# Mutations in an antibody Fv modelled against a DinB superfamily protein

The target is a DinB superfamily protein from Bacteroidota.

Target sequence: MTTEFTQLFSRDLDRLQAEIQAFRKESNLWMTKGDIKNSAGNLCLHLMGNLRTYIGRNMGSYAYVRDRDAEFALKDIPAEIVLNQIKETKALVVATLTQMAPEDLEAPHKEEVFGYAMSNRYFLLHLLAHLSYHLGQINYLRRVLEE

Starting Fv, with each chain numbered sequentially: VH: EVQLVQSGPELKKPGASVKVSCKASGYPDDDYGMNWVRQAPGQGLEWMGWILVIFGEITYADDFKGRFVFSLDTSVSTAYLQISSLKAEDTAVYYCERINPISNWGQGTLVTVSS VL: DIQVTQSPSSLSASVGDRVTITCITSTDIGKSLNWYQQKPGKVPKLLISGASSLQPGVPSRFSGSGSGTDFTLTISSLQPEDVATYYCLQASREGSTFGQGTKVEIK

Backbone model:
């Protein structure tokens, strides 16, 4: 299971890199339209804070103080900085997952994120779905803003 | 900081319907669970059920299967509780609670059902 | 259909007293038990998740313990602001159940 998680998170973080790079106008990373509440840039910051926290910090040894408010409030960060942060997040996720023992997957996650207990294995499945969900939002928002 | 703002108090007759809203304000995100909790006057808390926002997974407590319906409108960051065929015993304060992983509560919505 | 029995239903204690509240579940739930506080006229507040994990901003005089079927909330030194009704919640993906509550008052 850790091999499959490592492969799929790597694939989808590479896709996140590609989606950010595909923006032709850098300012569109920080724009919304209509009733859409989160920019592509903010969704990307959110994904990185989410994965650094729940995989890197909670399943590994990464020292991280999450600022969730900043993930949604920061604006106009240069695309090069965002792209470097995606690379760092990918490296952290891969390192953490490759070091996990099989019994660590079945252990309860150290936080009850939704108010109930989950195994690390179940929560990793959730986190992969969450990454894919926001990737879809980023892809569509880019297409709307850049047409 | 996320805040949950619920719709105002409702006065209804038996047999009517009511729809309570719970709107997330502050920064919008859709990676959380939303619980519904009831408290009749002078009574304890009752867990009614929950909805996981991203995936729309709903669980109702046994006593709340039927007349109670949870729904979401993610375009306006609002969860809804609809109660049909209101009975006098539905008189209560209805709370929404968001967890991810910090617990935030709405202010409560008093629904009064009387003839 | 997990039953949760919370005791006592009420208690009265002096400032500085140690207060203990118990929840017993009908089946083994591991550590999936949360504790909530509701002050008079206020909305509930999560104090403890996972039987023993204090929420941010919760005073250290609050502690939780237990696993399986027997769970305890302890207030090591009761303060006037701790006057409230306390509830345990058995929580799972398949459903949750509140205890009936324990009303804590100052003598």
């Amino acid at each position: 299971m850790t091999t499959e998680f490592t492969q799929l998170f790597s694939r989808d973080l590479d896709r996140l890199q590609a989606e950010i790079q595909a923006f032709r106008k850098e300012s569109n990373l920080w724009m919304t339209k209509g009733d859409i509440k989160n920019s592509a840039g903010n969704l990307c910051l959110h994904l990185m804070g989410n994965l650094r926290t729940y995989i890197g910090r909670n399943m590994g040894s990464y020292a991280y103080v999450r600022d969730r408010d900043a993930e949604f409030a920061l604006k106009d960060i240069p695309a090069e900085i965002v792209l470097n942060q995606i690379k760092e997040t990918k490296a952290l996720v891969v390192a953490t997952l490759t070091q996990m023992a099989p019994e660590d997957l079945e252990a309860p996650h150290k936080e009850e994120v939704f108010g109930y207990a989950m195994s690390n294995r179940y929560f990793l499945l959730h986190l992969l779905a969450h990454l894919s969900y926001h990737l879809g939002q980023i892809n569509y928002l880019r297409r709307v803003l850049e047409e | 900081e996320v805040q949950l703002v619920q719709s105002g108090p409702e006065l209804k007759k038996p047999g009517a319907s009511v729809k309570v809203s719970c709107k997330a304000s502050g920064y919008p995100d859709d990676d959380y669970g939303m619980n519904w909790v009831r408290q009749a006057p002078g009574q304890g808390l009752e867990w009614m059920g929950w909805i996981l926002v991203i995936f729309g997974e709903i669980t109702y407590a046994d006593d709340f299967k039927g007349r109670f319906v949870f729904s979401l409108d993610t375009s306006v960051s609002t969860a809804y509780l609809q109660i049909s065929s209101l009975k006098a015993e539905d008189t209560a304060v209805y709370y929404c609670e968001r967890i991810n992983p910090i617990s935030n509560w709405g202010q409560g919505t008093l629904v009064t059902v009387s003839s | 259909d997990i039953q949760v029995t919370q005791s006592p239903s009420s208690l009265s204690a002096s400032v500085g007293d140690r207060v203990t509240i118990t929840c017993i579940t009908s089946t083994d739930i591991g550590k999936s038990l949360n504790w909530y506080q509701q002050k008079p006229g206020k909305v509930p507040k999560l104090l403890i998740s996972g039987a023993s994990s204090l929420q941010p901003g919760v005073p250290s005089r609050f502690s939780g313990s237990g696993s399986g079927t027997d769970f305890t909330l302890t207030i090591s030194s009761l303060q006037p602001e701790d006057v409230a009704t306390y509830y345990c919640l058995q929580a799972s993906r398949e459903g949750s159940t509140f205890g009936q509550g324990t009303k804590v008052e100052i003598k």

All structures and binding outcomes here are computed predictions, and none is an experimental measurement.

1. Aspartate in place of light-chain Ser52, in CDR-L2, is predicted to be tolerated. Neither side chain keeps a contact with the target, so the added charge has no partner there. Heavy-chain Asp30 loses its packing against target Tyr133 at no evident cost. The starting design remains the baseline.

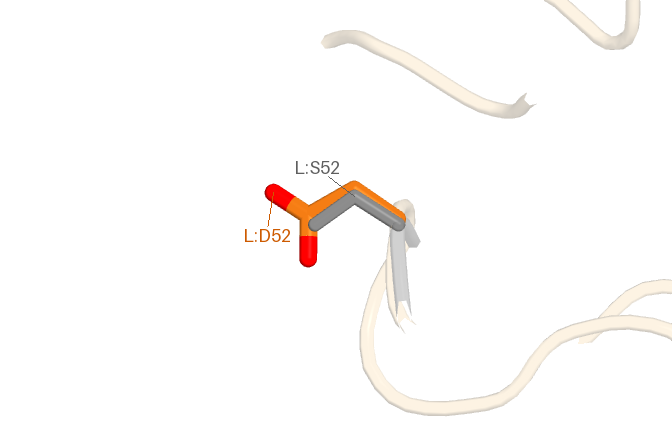
Aspartate in place of light-chain Ser52, with the old side chain gray and the new one orange; target residues, blue in the close-ups, are too distant to appear here. These views use one predicted model apiece and draw its polar contacts as dashes; the description keeps to bonds found in a majority of the models.

2. With tyrosine in place of light-chain Ala91, in CDR-L3, the predicted effect is negative. Alanine rests against target Tyr116, while the larger ring also reaches Gly115 and hydrogen-bonds to Glu112. Despite this and other new contacts, light-chain Asn34 loses its hydrogen bond to the target's Gly115 backbone, and heavy-chain Pro101 leaves target Val113. The added bulk probably disturbs the fit around this target loop, and alanine stays.

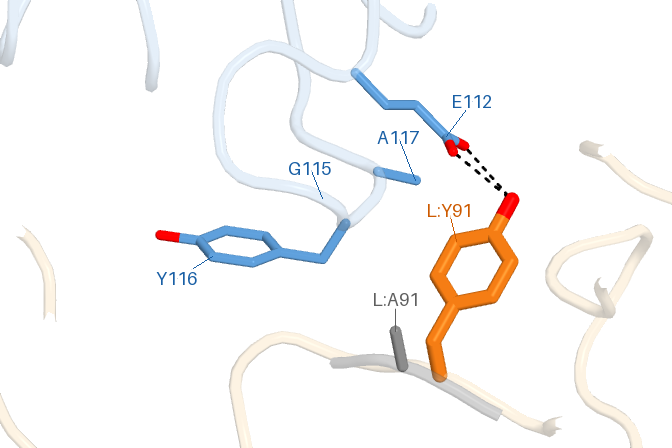
Tyrosine in place of light-chain Ala91, with target Glu112, Gly115, Tyr116 and Ala117.

3. Glycine in place of heavy-chain Pro101, in CDR-H3, is predicted to be advantageous. Proline packs against target Val113, whereas glycine forms a backbone-to-backbone hydrogen bond with it. Proline has no amide hydrogen and restricts the chain's shape, so removing it plausibly lets the two backbones pair. This design becomes the baseline.

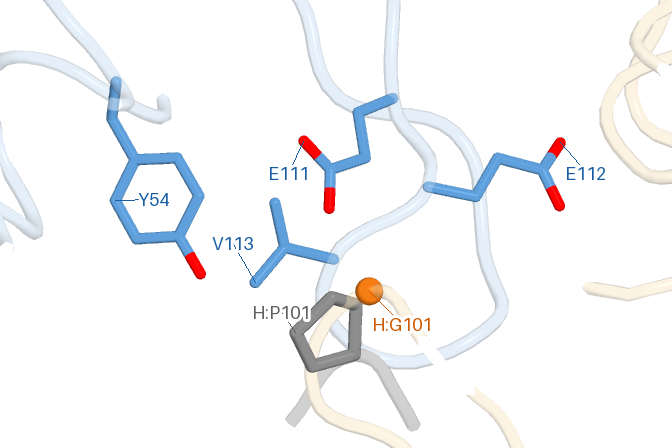
Glycine in place of heavy-chain Pro101, with target Tyr54, Glu111, Glu112 and Val113.

4. Valine in place of heavy-chain Ile102 has a neutral predicted effect. Although it is next to Gly101 in CDR-H3, this position makes no lasting target contact with either side chain. Trimming a methyl group leaves the interface as it was, and the baseline is unchanged.

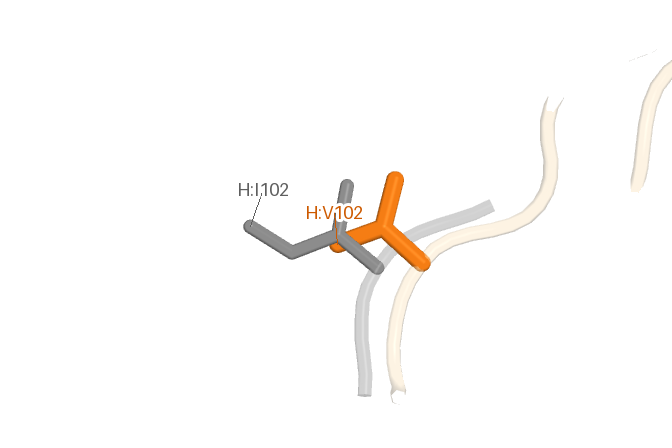
Valine in place of heavy-chain Ile102, with no target residue near enough to show.

5. Methionine in place of heavy-chain Leu52, in CDR-H2, is predicted to be tolerated. Both residues lie against target Phe114. They are hydrophobic and similar in volume, which suggests that either can cover the aromatic ring. With no gain, the baseline keeps leucine.

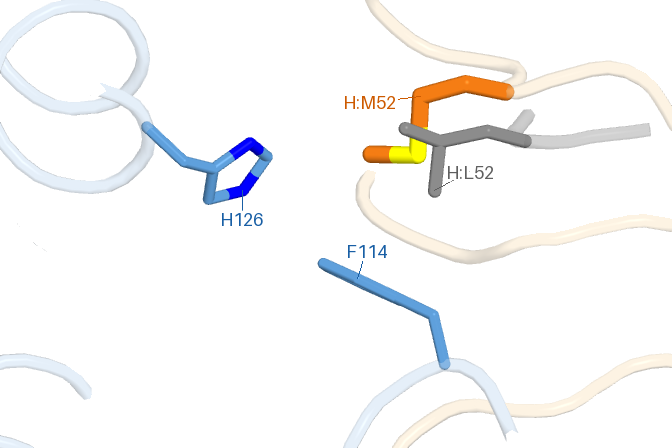
Methionine in place of heavy-chain Leu52, with target Phe114 and His126.

6. For isoleucine in place of heavy-chain Leu52, the predicted effect is negative. The contact with target Phe114 survives, and heavy-chain Pro28 shifts from target Phe72 to Lys37, but neither observation clearly explains the result. Unlike leucine and methionine, isoleucine branches at the beta carbon, which may fit poorly here. The mutation is dropped.

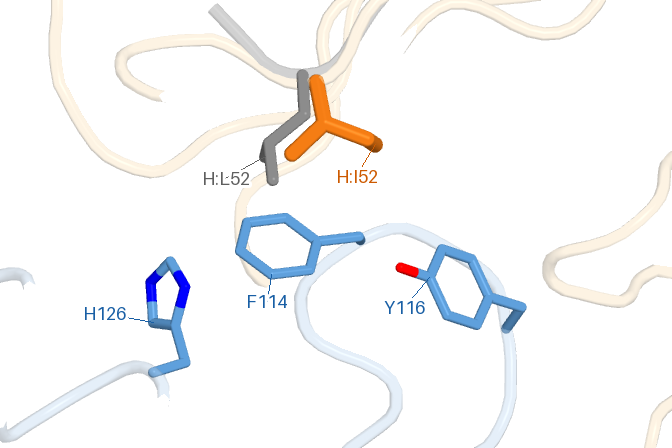
Isoleucine in place of heavy-chain Leu52, with target Phe114, Tyr116 and His126.

7. Proline in place of heavy-chain Leu52 is predicted to be damaging. Position 52 no longer holds target Phe114, and the losses spread: heavy-chain Trp50 leaves target Tyr116, and heavy-chain Asp31 loses both its packing on Phe114 and its hydrogen bond to target His126. Proline's short, rigid ring probably lacks the reach of leucine and may distort CDR-H2. Leucine is retained.

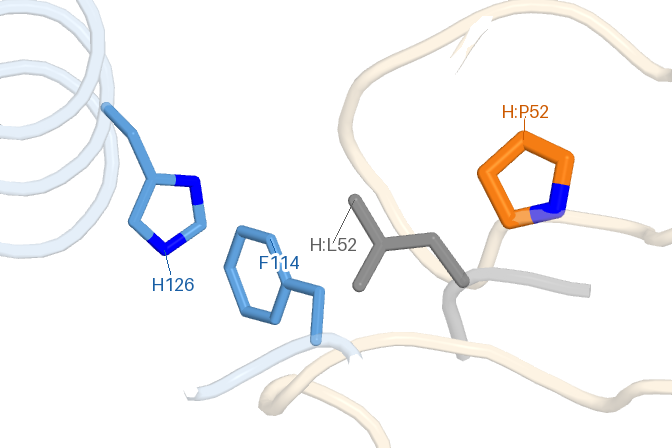
Proline in place of heavy-chain Leu52, with target Phe114 and His126.

8. Isoleucine in place of light-chain Arg93, in CDR-L3, is predicted to be tolerated. Arginine lies against target Tyr116 and Tyr122 and hydrogen-bonds to the latter; isoleucine keeps the packing without the bond. Nonpolar contact may therefore be enough here, although a new backbone hydrogen bond from heavy-chain Pro28 to target Asn38 could mask a loss. The baseline keeps arginine.

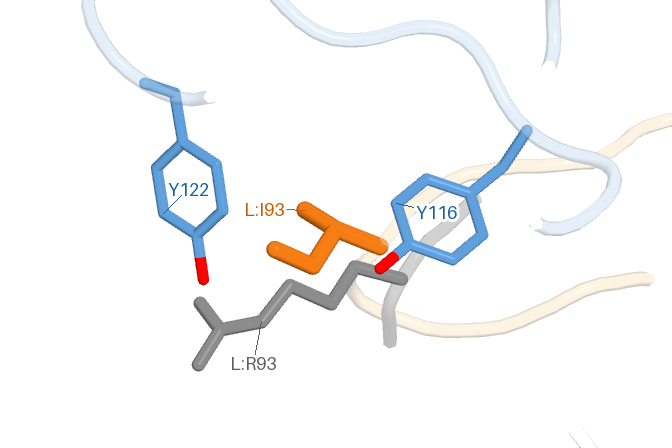
Isoleucine in place of light-chain Arg93, with target Tyr116 and Tyr122.

9. Proline in place of heavy-chain Tyr32, in CDR-H1, is predicted to be severely damaging. Tyrosine only grazes target Phe114, yet the mutant cannot be placed on the target with confidence. So slight a contact does not account for the loss. More likely, proline disrupts the loop that presents neighbouring Asp31, or the tyrosine ring supports the antibody's own structure. The mutation is discarded.

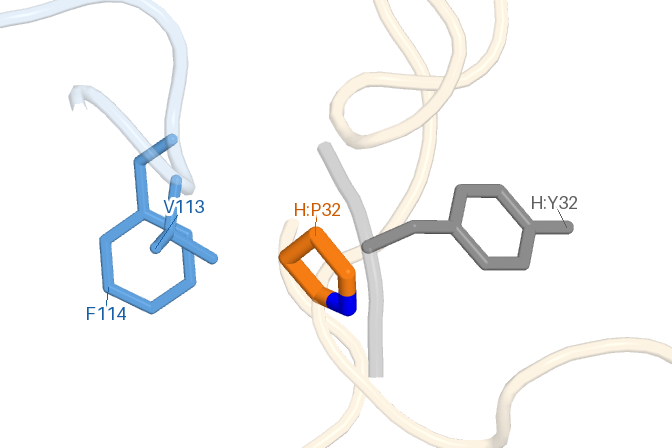
Proline in place of heavy-chain Tyr32, with target Val113 and Phe114.

10. The predicted effect of tyrosine in place of light-chain Ser53, in CDR-L2, is negative. Both side chains make only glancing contact with target Lys110, so the large ring adds no firm interaction. The contacts leave the decline unexplained, and serine stays.

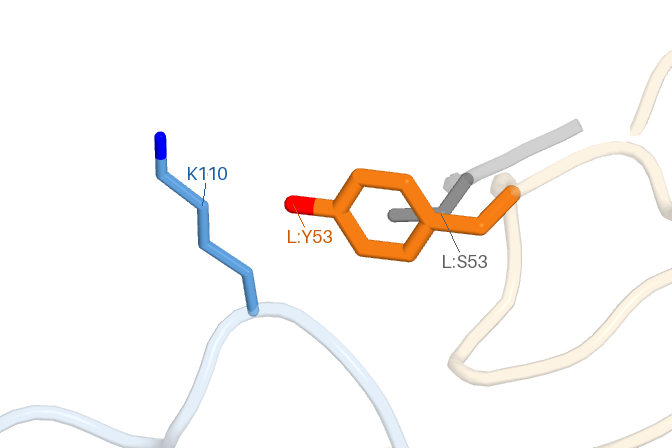
Tyrosine in place of light-chain Ser53, with target Lys110.

11. Leucine in place of light-chain Ser92, in CDR-L3, makes little predicted difference. Like serine, it merely brushes target Tyr116, so its extra hydrophobic surface seems to go unused. Heavy-chain Pro28 gains contacts with target Lys37 and Asn38 without a net benefit. The baseline stands.

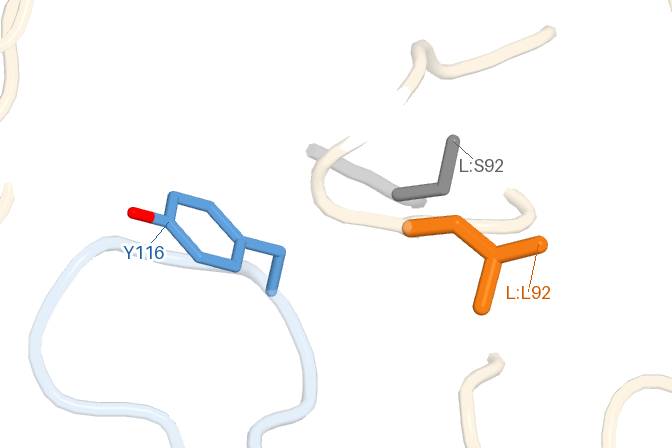
Leucine in place of light-chain Ser92, with target Tyr116.

12. With valine in place of heavy-chain Asp31, in CDR-H1, the predicted effect is strongly negative. Aspartate sits against target Phe114 and His130 and hydrogen-bonds to His126, bridging the target's loop and a nearby helix. The mutant yields no reliable binding arrangement. Valine's side chain cannot hydrogen-bond, so the loss of a polar anchor beside the histidines is a likely cause. Aspartate is kept.

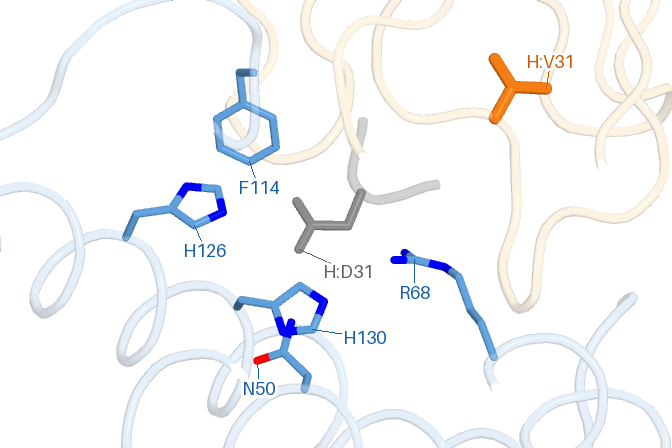
Valine in place of heavy-chain Asp31, overlaid on the earlier design's pose, with target Asn50, Arg68, Phe114, His126 and His130.

13. Asparagine in place of heavy-chain Tyr27, in CDR-H1, is predicted to be advantageous. In the baseline, tyrosine packs against target Arg68, whereas asparagine has no persistent target contact. Heavy-chain Leu52 now touches target His126, but it also did so in design 8 without benefit. The contacts thus give no clear explanation; perhaps shedding the bulky ring lets CDR-H1 settle more easily. The mutation joins Gly101 in the new baseline.

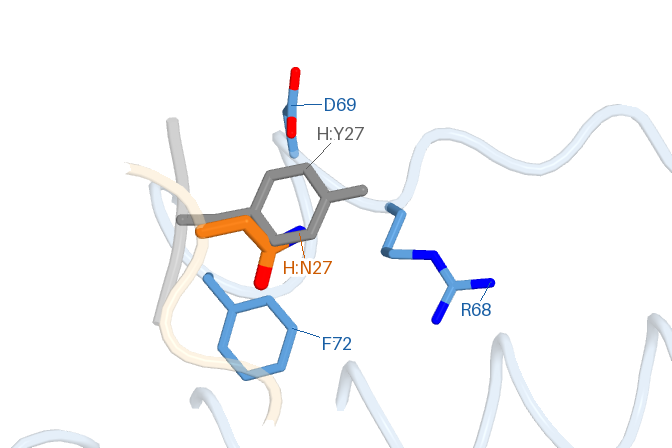
Asparagine in place of heavy-chain Tyr27, with target Arg68, Asp69 and Phe72.

14. For glycine in place of heavy-chain Pro28, also in CDR-H1, the predicted effect is positive. Proline's packing against target Phe72 gives way to a hydrogen bond between the glycine backbone and target Asn38. Nearby, heavy-chain Asn27 now hydrogen-bonds to target Asp69, and heavy-chain Asp29 packs against target Arg68. Proline reached Asn38 in designs 8 and 11 without a gain, so the benefit probably comes from a more flexible loop making these contacts together. Gly28 is carried into the baseline.

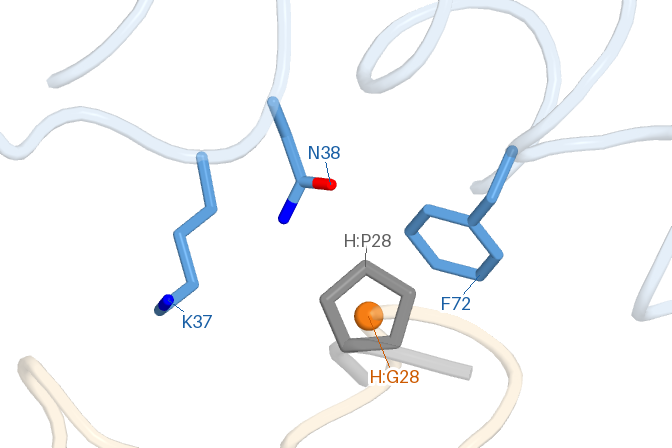
Glycine in place of heavy-chain Pro28, with target Lys37, Asn38 and Phe72.

15. Asparagine in place of heavy-chain Gly101 is predicted to be tolerated. It preserves the backbone pairing with target Val113, packs against that residue and adds a hydrogen bond to target Tyr54. Elsewhere, heavy-chain Asp29 gains hydrogen bonds to target His46 and His130, while heavy-chain Asn27 and Asn100 lose theirs to target Asp69 and Arg68, respectively. These exchanges may cancel. The result suggests that position 101 depends more on an available backbone than on small size, and glycine remains.

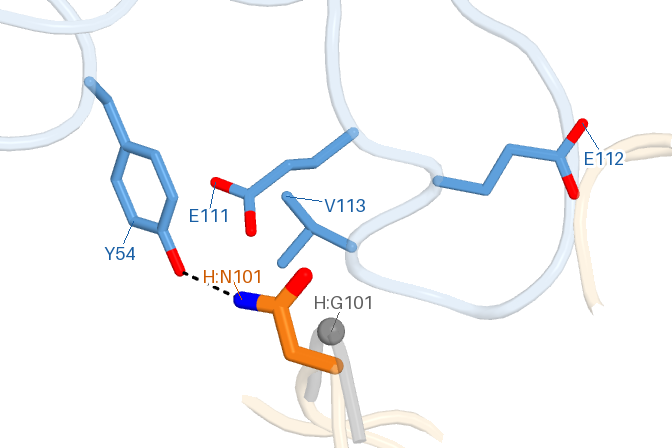
Asparagine in place of heavy-chain Gly101, with target Tyr54, Glu111, Glu112 and Val113.

16. On the current baseline, methionine in place of heavy-chain Leu52 again has a neutral predicted effect. Both residues now contact target His126 as well as Phe114. The flexible methionine chain appears to fill the same space as leucine, which is retained.

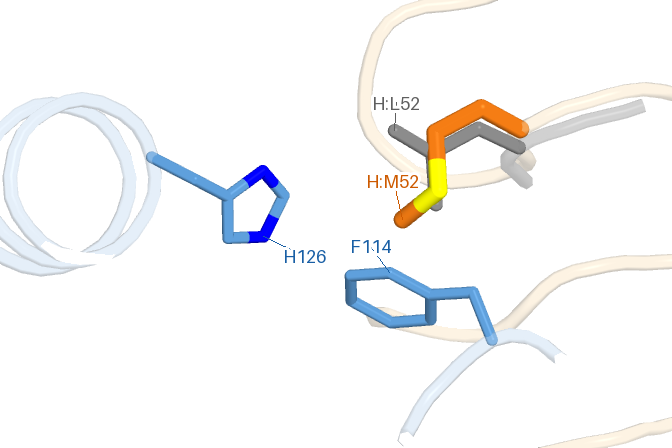
Methionine in place of heavy-chain Leu52, with target Phe114 and His126.

17. Leucine in place of light-chain Ala91 is predicted to be highly damaging. It extends alanine's contact with target Tyr116 to Gly115, and light-chain Ser32 gains a hydrogen bond to target Glu112. As with tyrosine in design 2, however, light-chain Asn34 loses its bond to the Gly115 backbone. The same loss with both an aromatic and an aliphatic side chain points to crowding, and alanine stays.

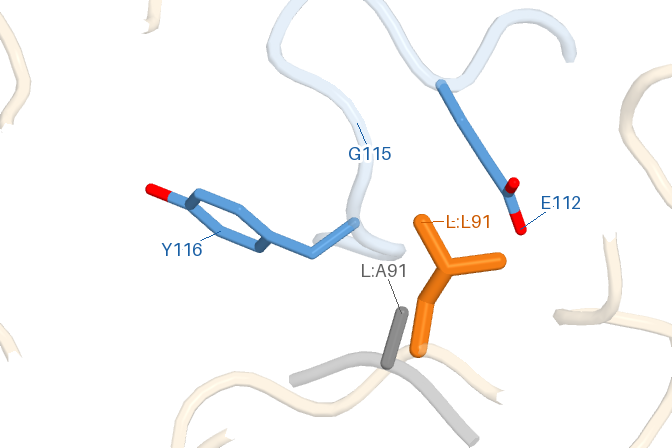
Leucine in place of light-chain Ala91, with target Glu112, Gly115 and Tyr116.

The best design overall is design 14, which carries heavy-chain Asn27, Gly28 and Gly101 and leaves the light chain unchanged. Its modelled interface is confident, and its predicted binding is far better than that of the starting Fv.

Final sequence: VH: EVQLVQSGPELKKPGASVKVSCKASGNGDDDYGMNWVRQAPGQGLEWMGWILVIFGEITYADDFKGRFVFSLDTSVSTAYLQISSLKAEDTAVYYCERINGISNWGQGTLVTVSS VL: DIQVTQSPSSLSASVGDRVTITCITSTDIGKSLNWYQQKPGKVPKLLISGASSLQPGVPSRFSGSGSGTDFTLTISSLQPEDVATYYCLQASREGSTFGQGTKVEIK

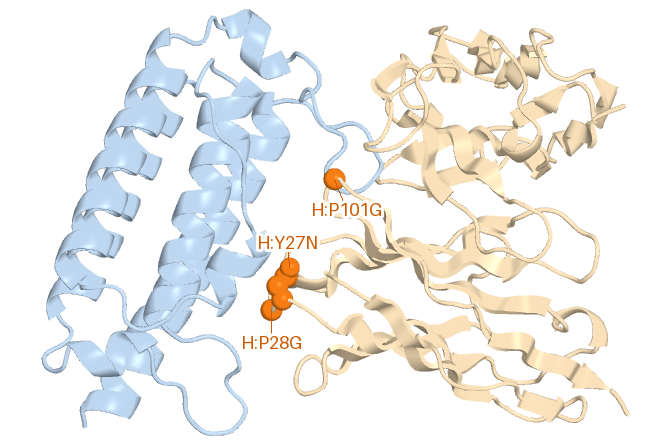
The final complex, with the target pale blue, the Fv pale orange and the side chains that differ from the start shown as orange spheres.

The predictions favor a binder that fits closely around the target loop from Glu112 to Tyr116. At heavy-chain position 101, they favor glycine or asparagine, whose backbones pair with target Val113. At light-chain position 91, they favor a small side chain that leaves Asn34 bonded to target Gly115. Target Phe114 is best covered by leucine or methionine at heavy-chain position 52, while arginine or isoleucine at light-chain position 93 can pack against target Tyr116 and Tyr122. Heavy-chain Trp50 and Ile99 also contact the loop, and heavy-chain Ile54 and Phe55 cover the helix around target Tyr133, but these positions are untested.

On the polar side of the site, the predictions favor keeping heavy-chain Asp31 beside target His126 and His130. They also favor a compact, flexible start to CDR-H1, where Asn27 bonds to target Asp69, Gly28 to Asn38, and Asp29 forms a salt bridge with Arg68.

They disfavor bulk at light-chain position 91, tyrosine at light-chain position 53, valine at heavy-chain position 31, isoleucine at heavy-chain position 52, and proline at heavy-chain positions 28, 32, 52 and 101. Added contacts offer little predicted benefit when they displace hydrogen bonds that the interface already makes.